Scientist: The target is a type II toxin-antitoxin system RelE/ParE family toxin from Bacteroidota.

Target sequence: MVYEIVWTGKAVESYAHNMQYLEENWTEKEMSGFAGAVEEKLFTLSKHPDIGKPRNKKHPNIRHIVLHKRITLIYRVKPKHKRIELLLFWNTYQFPAKLKIK

Starting minibinder: DKIRAVKEAFINFFLNGQPIAPVLAGVSREEFREGLRAARRWFREEGRRKFEVPPDDEDELSPDEAIAAFLNGANQ

Backbone model:
């Protein structure tokens, strides 16, 4: 069973922000490698939405999975619609405890 | 040109799930930087509404509320 991956606006912004940050600090090879790793993990996630973990039991369908040492994907599973909503590409070193308003 | 190809690769990845990595492997750092900036500009100026995710019902957390709920759970 394959789930549809849907990007929210915040996910697009945070992904692009992280890519720009990485470009400023990494080699071109690391950039391409990271992009490929994200793509592979999203493909795996579309087939196995439960490989990530919830943070608490109040919202069992709001889950997370580590994509990179410093980057965690937060996503929501909607089983009735066979849909995964990407919520945020969270850089855990830049957003330690609270989401900052942009 | 390659800058436009990078911009379109990001847009197509977000909208259609088309892989970016093959396109990025063939471009310079400057082409990547400018293409990504163009994609981010497109998103802010034209594309943002294509990524609005309406709630399934009245009680569903918005994407921003879901993020906040997740992040606040980390403060224990």
């Amino acid at each position: 069973m394959v789930y549809e991956i849907v990007w929210t606006g915040k996910a697009v912004e945070s992904y692009a922000h992280n890519m720009q940050y990485l470009e400023e600090n990494w080699t071109e090879k690391e950039m391409s490698g990271f992009a490929g790793a994200v793509e592979e993990k999203l493909f795996t996630l579309s087939k196995h939405p439960d490989i990530g973990k919830p943070r608490n039991k109040k919202h069992p369908n709001i889950r997370h999975i580590v994509l990179h040492k410093r980057i965690t994907l937060i996503y929501r599973v909607k089983p009735k619609h066979k849909r995964i909503e990407l919520l945020l590409f969270w850089n855990t070193y830049q957003f330690p405890a609270k989401l900052k308003i942009k | 040109d390659k800058i436009r190809a990078v911009k379109e690769a990001f847009i197509n990845f977000f909208l259609n799930g088309q892989p970016i990595a093959p396109v990025l492997a063939g471009v310079s750092r400057e082409e990547f930087r400018e293409g990504l900036r163009a994609a981010r500009r497109w998103f802010r100026e034209e594309g943002r509404r294509k990524f609005e995710v309406p709630p399934d019902d009245e009680d569903e957390l918005s994407p921003d509320e879901a993020i906040a709920a997740f992040l606040n759970g980390a403060n224990q």

Colleague: All structures and outcomes here are computed, and no experiment backs what we say about binding.

Scientist: What does Val27 to Ile do in the binder?

Colleague: Predicted affinity is essentially unchanged, so the starting design remains the parent. This loop valine only grazes target Glu28, and isoleucine finds no lasting partner for its extra carbon.

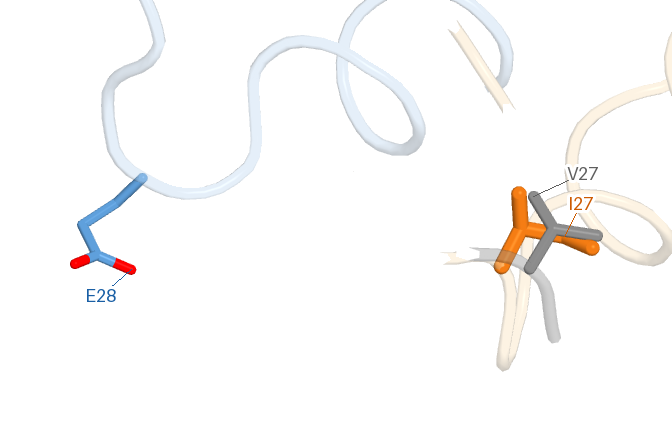
Binder Val27 to Ile near target Glu28, with the old side chain gray, the new one orange and target residues blue. In every panel, a dashed line is a polar contact in that particular model; the discussion ignores those that don't recur across predictions.

Scientist: What about Phe43 to Tyr, Val53 to Ala, Ile67 to Lys and Phe70 to Tyr together?

Colleague: The calculation disfavors that design, so the parent stays. Both tyrosines add hydrogen bonds, Tyr43 to target Gly9 and Glu13, and Tyr70 to target His64. But Ala53 loses valine's contacts with target Thr8 and Glu85, while Lys67 gives up target Leu87 and brings a positive charge near target Lys10. Lost packing and repulsion may outweigh the new bonds.

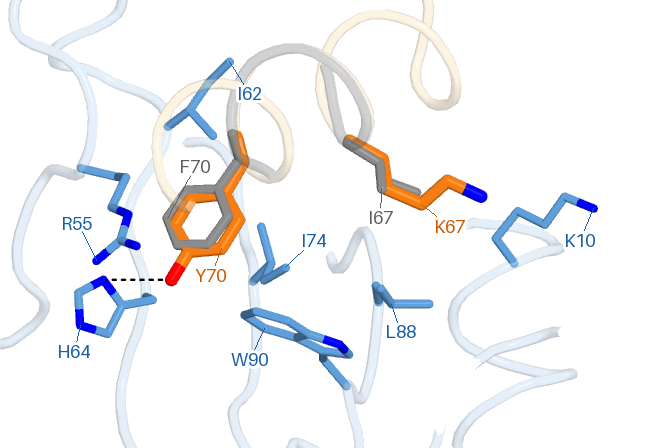
Binder Phe70 to Tyr and Ile67 to Lys, with target Lys10, His64, Leu88 and Trp90.

Scientist: And Asp56 to Glu alone?

Colleague: The calculation is indifferent, and the replacement is not kept. Either acid in this binder loop forms salt bridges with target Lys78 and Arg83. The longer glutamate adds a hydrogen bond to target His81, without evident benefit.

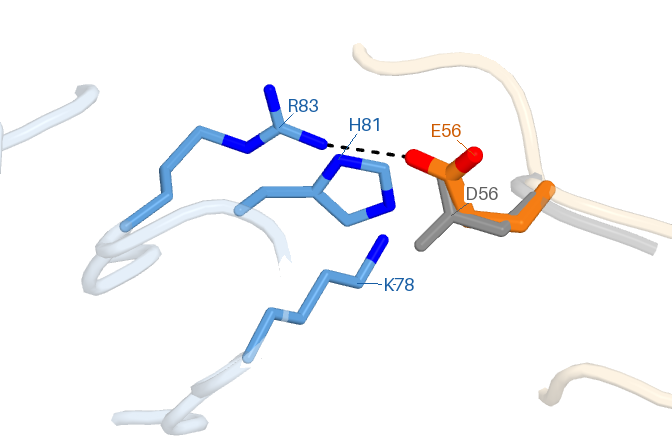
Binder Asp56 to Glu beside target Lys78, His81 and Arg83.

Scientist: How do Ile20 to Glu, Phe51 to Tyr, Val53 to Phe and Ala74 to Ile fare?

Colleague: Predicted affinity is much lower, and we keep the parent. At the end of the binder's third helix, Tyr51 still lies against target Trp7, Thr8 and Val12 but loses the backbone hydrogen bond to target Gly9. The bulky Phe53 trades target Thr8 and Glu85 for Val6. Glu20 retains its backbone bond to target Glu39, and Ile74 adds contact with target Trp90. Disturbed packing around binder positions 51 and 53 is a plausible cause, though nothing isolates it.

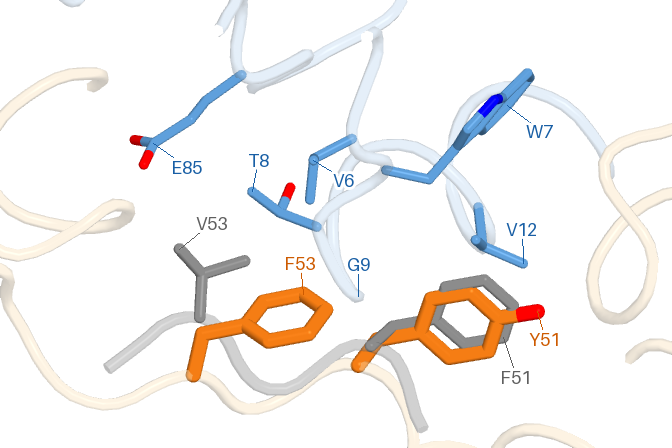
Binder Phe51 to Tyr and Val53 to Phe, with target Val6, Trp7, Thr8, Gly9, Val12 and Glu85.

Scientist: Take Phe13 to His, Ile20 to Leu, Asp56 to Glu and Phe70 to His.

Colleague: This design is favored by the calculation and becomes the parent, with all four replacements. In the binder's fourth helix, His70 leaves target Trp90 but reaches Pro54 and Arg63, and it hydrogen bonds to target His64 and the backbone of Ile62. Its ring nitrogens offer polar pairing that phenylalanine cannot. Leu20, in the second helix, gains target Tyr15, while His13 keeps target Trp7 and Glu39 but loses Tyr15 and Leu42. Glu56 was neutral alone, so the gain probably lies among the other three.

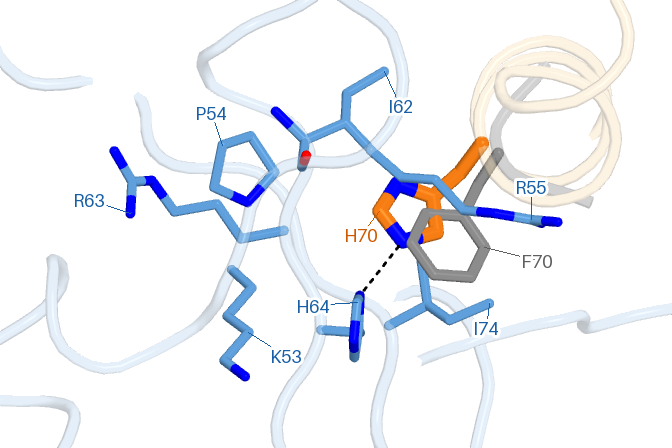
Binder Phe70 to His among target Pro54, Arg55, Ile62, Arg63, His64 and Ile74.

Scientist: What comes of Asn72 to Phe?

Colleague: Predicted affinity holds level, and the parent stands. Asn72, in the fourth helix, has no persistent partner, and phenylalanine merely brushes target Arg55, apparently burying too little to matter.

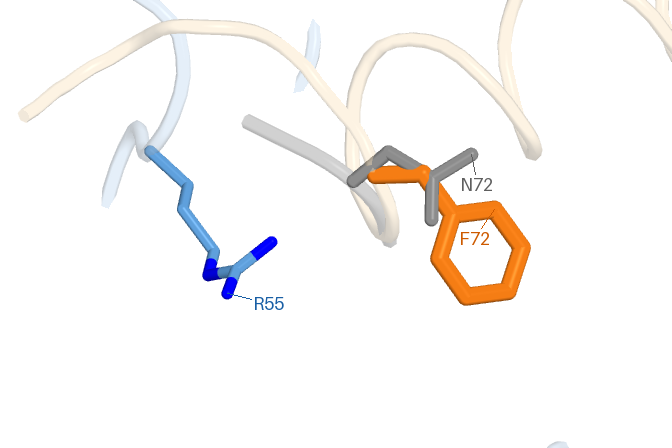
Binder Asn72 to Phe near target Arg55.

Scientist: Suppose we combine Leu20 to Ile, Pro22 to Glu, Arg48 to Lys and His70 to Phe.

Colleague: Predicted affinity is lower, so none is carried forward. Phe70 recovers target Trp90 but forfeits histidine's hydrogen bonds, and Ile20 loses target Tyr15. Lys48, though still positive, does not maintain arginine's salt bridge to target Glu13. Position 22 stays out of contact. Any of those losses could contribute.

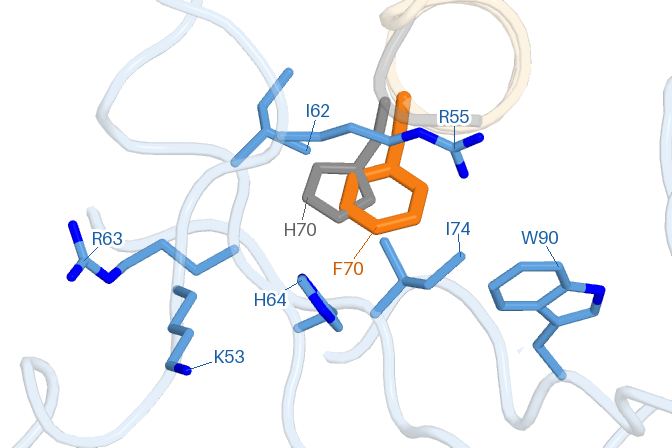
Binder His70 to Phe, with target Arg55, Ile62, His64, Ile74 and Trp90.

Scientist: What about Leu24 to Met, Arg29 to Pro, Arg48 to Glu and Glu56 to Ser?

Colleague: The calculation strongly disfavors them, leaving the parent in place. Pro29 loses arginine's salt bridge to target Glu23 and its hydrogen bonds to the target backbone, touching target Glu28 instead. Glu48 cannot pair with target Glu13. Ser56 hydrogen bonds to target Lys78 and His81 but has no charge for the bridges to Lys78 and Arg83. Met24 shifts from target Ser32 to Ala35. Removing charge pairs across several patches is the likely cost.

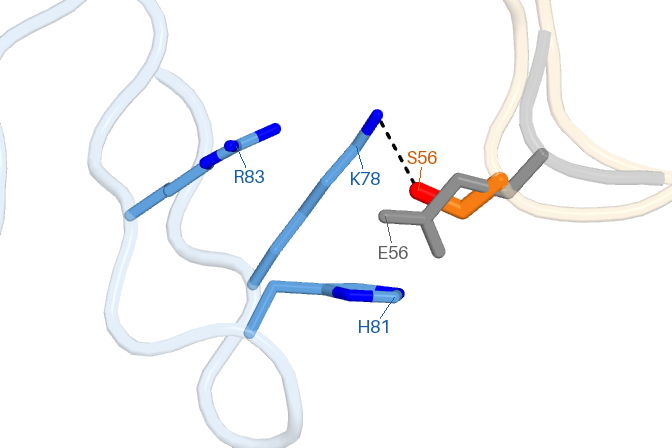
Binder Glu56 to Ser beside target Lys78, His81 and Arg83.

Scientist: And Leu20 to Ile by itself?

Colleague: Predicted affinity drops, so leucine stays. Both residues hydrogen bond through their backbone to target Glu39, but only leucine reaches target Tyr15. They are the same size, which suggests that shape matters: leucine branches farther from the backbone and seems better placed to meet the ring.

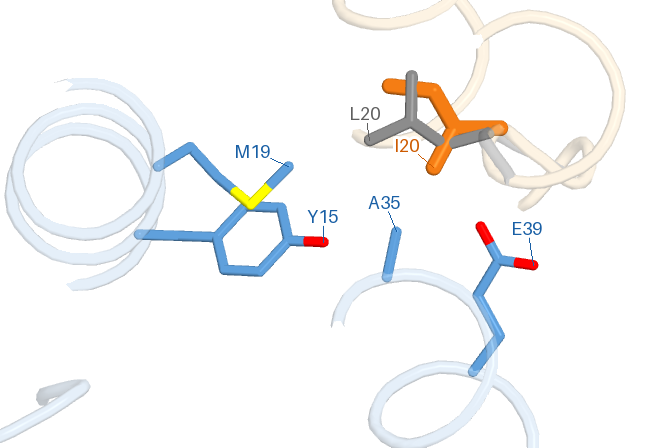
Binder Leu20 to Ile, with target Tyr15, Met19, Ala35 and Glu39.

Scientist: How about Arg29 to Asn, Phe43 to Leu, Ala69 to Arg and Gly73 to Leu?

Colleague: That design is disfavored by the calculation and set aside. Asn29 exchanges the salt bridge to target Glu23 for hydrogen bonds to the backbone of target Trp26 and Glu28. The smaller Leu43 loses target Gly9. Arg69 lacks alanine's backbone bond to target Asn56, while Leu73 picks up target Leu99. The new contacts apparently fail to repay the old, but the blame cannot be divided.

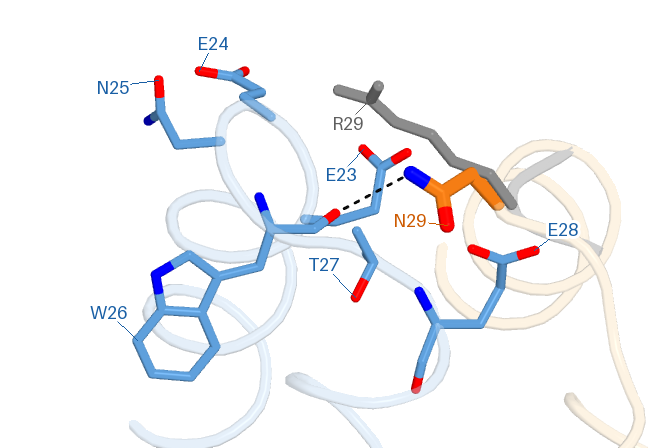
Binder Arg29 to Asn beside the target stretch from Glu23 to Glu28.

Scientist: What does Arg40 to Leu do?

Colleague: It leaves predicted affinity about the same, and the parent is retained. From the third helix, arginine rests against target Ala16 and His17 and hydrogen bonds to Gln20. Leucine touches target Ala16 and Gln20 without that bond, while binder Arg44 gains one to target His17, perhaps compensating.

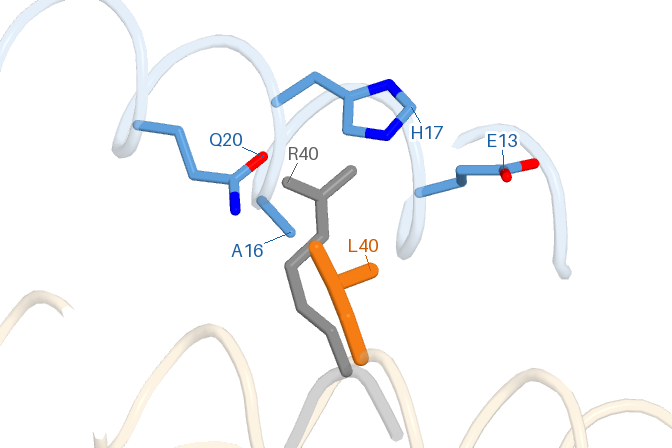
Binder Arg40 to Leu, with target Glu13, Ala16, His17 and Gln20.

Scientist: And Phe32 to Ala?

Colleague: Predicted affinity is higher, making this the new parent. Phenylalanine, in the third helix, contacts target Met19, Glu23 and Met31, and alanine keeps only Met31. However, binder Leu24 and Leu36 now reach that methionine too. The ring may have kept its neighbors from settling against the target. That is tentative, since hydrogen bonds from binder Ala21 to target Ser32 and from binder Arg29 to target Glu24 also disappear.

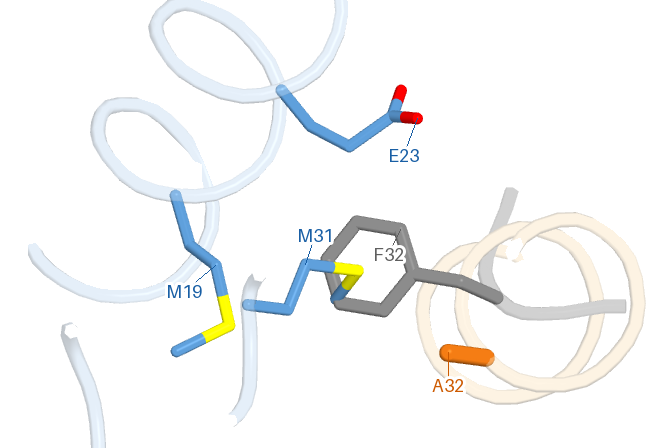
Binder Phe32 to Ala, with target Met19, Glu23 and Met31.

Scientist: What happens with Phe14 to Arg, Leu20 to Ala, Phe51 to Ile and Ile67 to Tyr?

Colleague: Predicted affinity is far lower, so the parent stays. The binder cannot be placed reliably, leaving only the old contacts to interpret. Phe14 and Phe51 both cover target Trp7 and Val12, Leu20 meets target Tyr15 and Ala35, and Ile67 sits against target Lys10, Leu87 and Leu88. Changing the charge, size or shape of these hydrophobic residues at once probably undermines the fit.

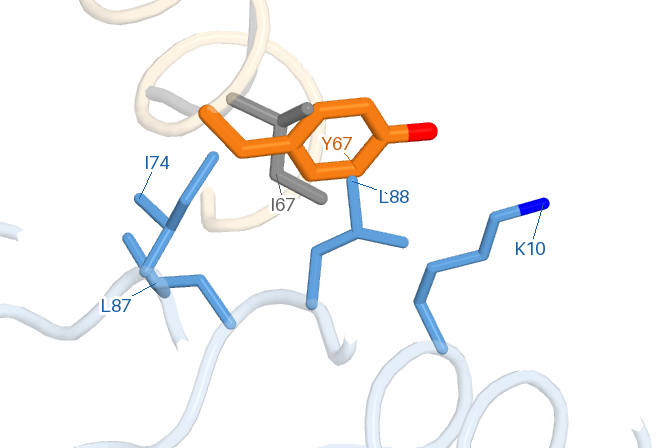
Binder Ile67 to Tyr, with target Lys10, Ile74, Leu87 and Leu88.

Scientist: What about Arg40 to Gln?

Colleague: The calculation shows no real preference, and arginine remains. Glutamine keeps target Ala16 and the hydrogen bond to Gln20 but loses His17. Together with the leucine result, this suggests that position 40 needs neither the charge nor that bond.

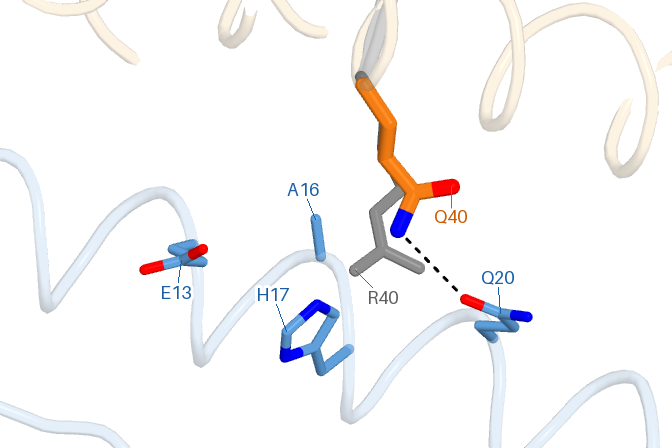
Binder Arg40 to Gln, with target Glu13, Ala16, His17 and Gln20.

Scientist: Consider Leu36 to Ile, Pro63 to Ile, Ala66 to Gly and His70 to Asn.

Colleague: The design is heavily disfavored by the calculation and is not adopted. Asn70 holds none of histidine's contacts, so polarity alone may be insufficient there. Gly66 loses target Ile62 and may loosen the fourth helix. Ile63 moves from target Thr8 to Leu87, and Ile36 loses target Ala16 and Met31. A weakened hold by the fourth helix is a reasonable explanation, though the effects are entangled.

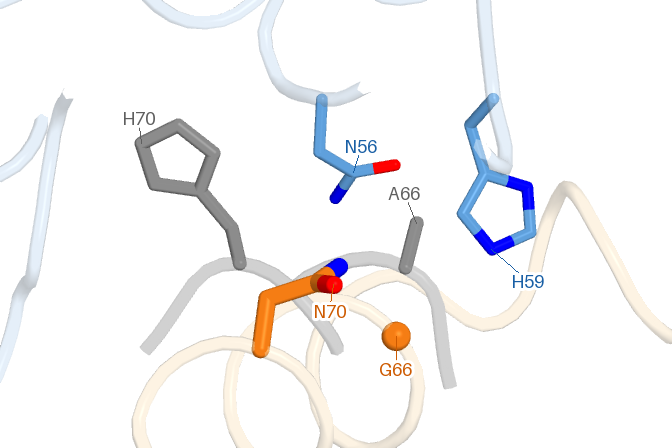
Binder His70 to Asn and Ala66 to Gly near target Asn56 and His59, with the old binder laid onto the new pose.

Scientist: And Pro54 to Glu?

Colleague: Predicted affinity hardly moves, and proline is kept. Neither residue at this loop position engages the target, so the new charge has no apparent partner.

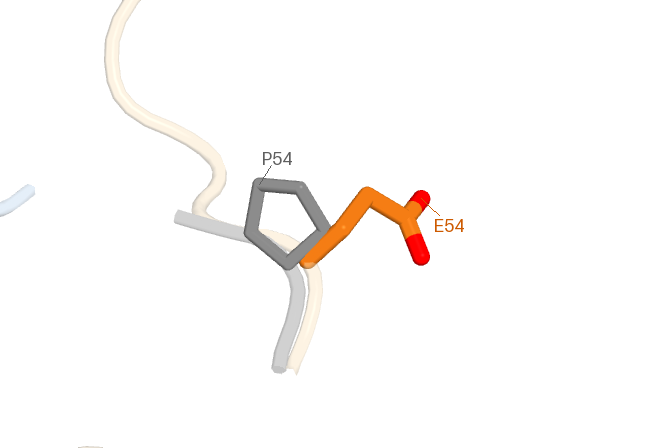
Binder Pro54 to Glu, with no target residue close enough to be drawn.

Scientist: Which design is best overall?

Colleague: The one carrying Phe13 to His, Ile20 to Leu, Phe32 to Ala, Asp56 to Glu and Phe70 to His. Its interface is confidently modelled, and its predicted affinity is higher than the starting design's.

Final sequence: DKIRAVKEAFINHFLNGQPLAPVLAGVSREEAREGLRAARRWFREEGRRKFEVPPEDEDELSPDEAIAAHLNGANQ

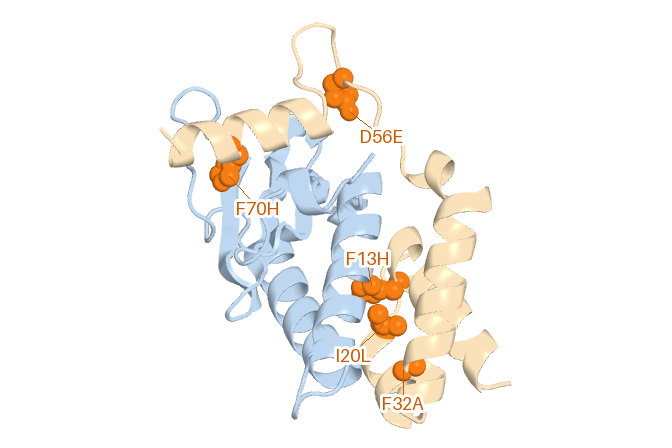
The final complex, with the target pale blue, the binder pale orange and side chains that differ from the start as orange spheres.

Scientist: What does this target want from a binder?

Colleague: The predictions favor well-fitted hydrophobic side chains. The clearest evidence is for leucine over isoleucine at binder position 20, against target Tyr15, and alanine over phenylalanine at 32, where Leu24 and Leu36 gather around target Met31. The best design also keeps Phe14, Phe43 and Phe51 around target Val12, Val53 against target Thr8, and Ile67 against target Leu87 and Leu88.

Among polar contacts, they favor histidine at binder position 70, pairing with target His64 and the Ile62 backbone, Arg48 opposite target Glu13, and an acid at 56 near target Lys78. These preferences, like those for the retained hydrophobic residues, rest on combined replacements. Binder positions 27, 40, 54 and 72 tolerate the changes tried.

The predictions argue against placing a positive charge beside target Lys10, stripping several salt bridges, reshaping several hydrophobic anchors together, or adding bulk around target Thr8.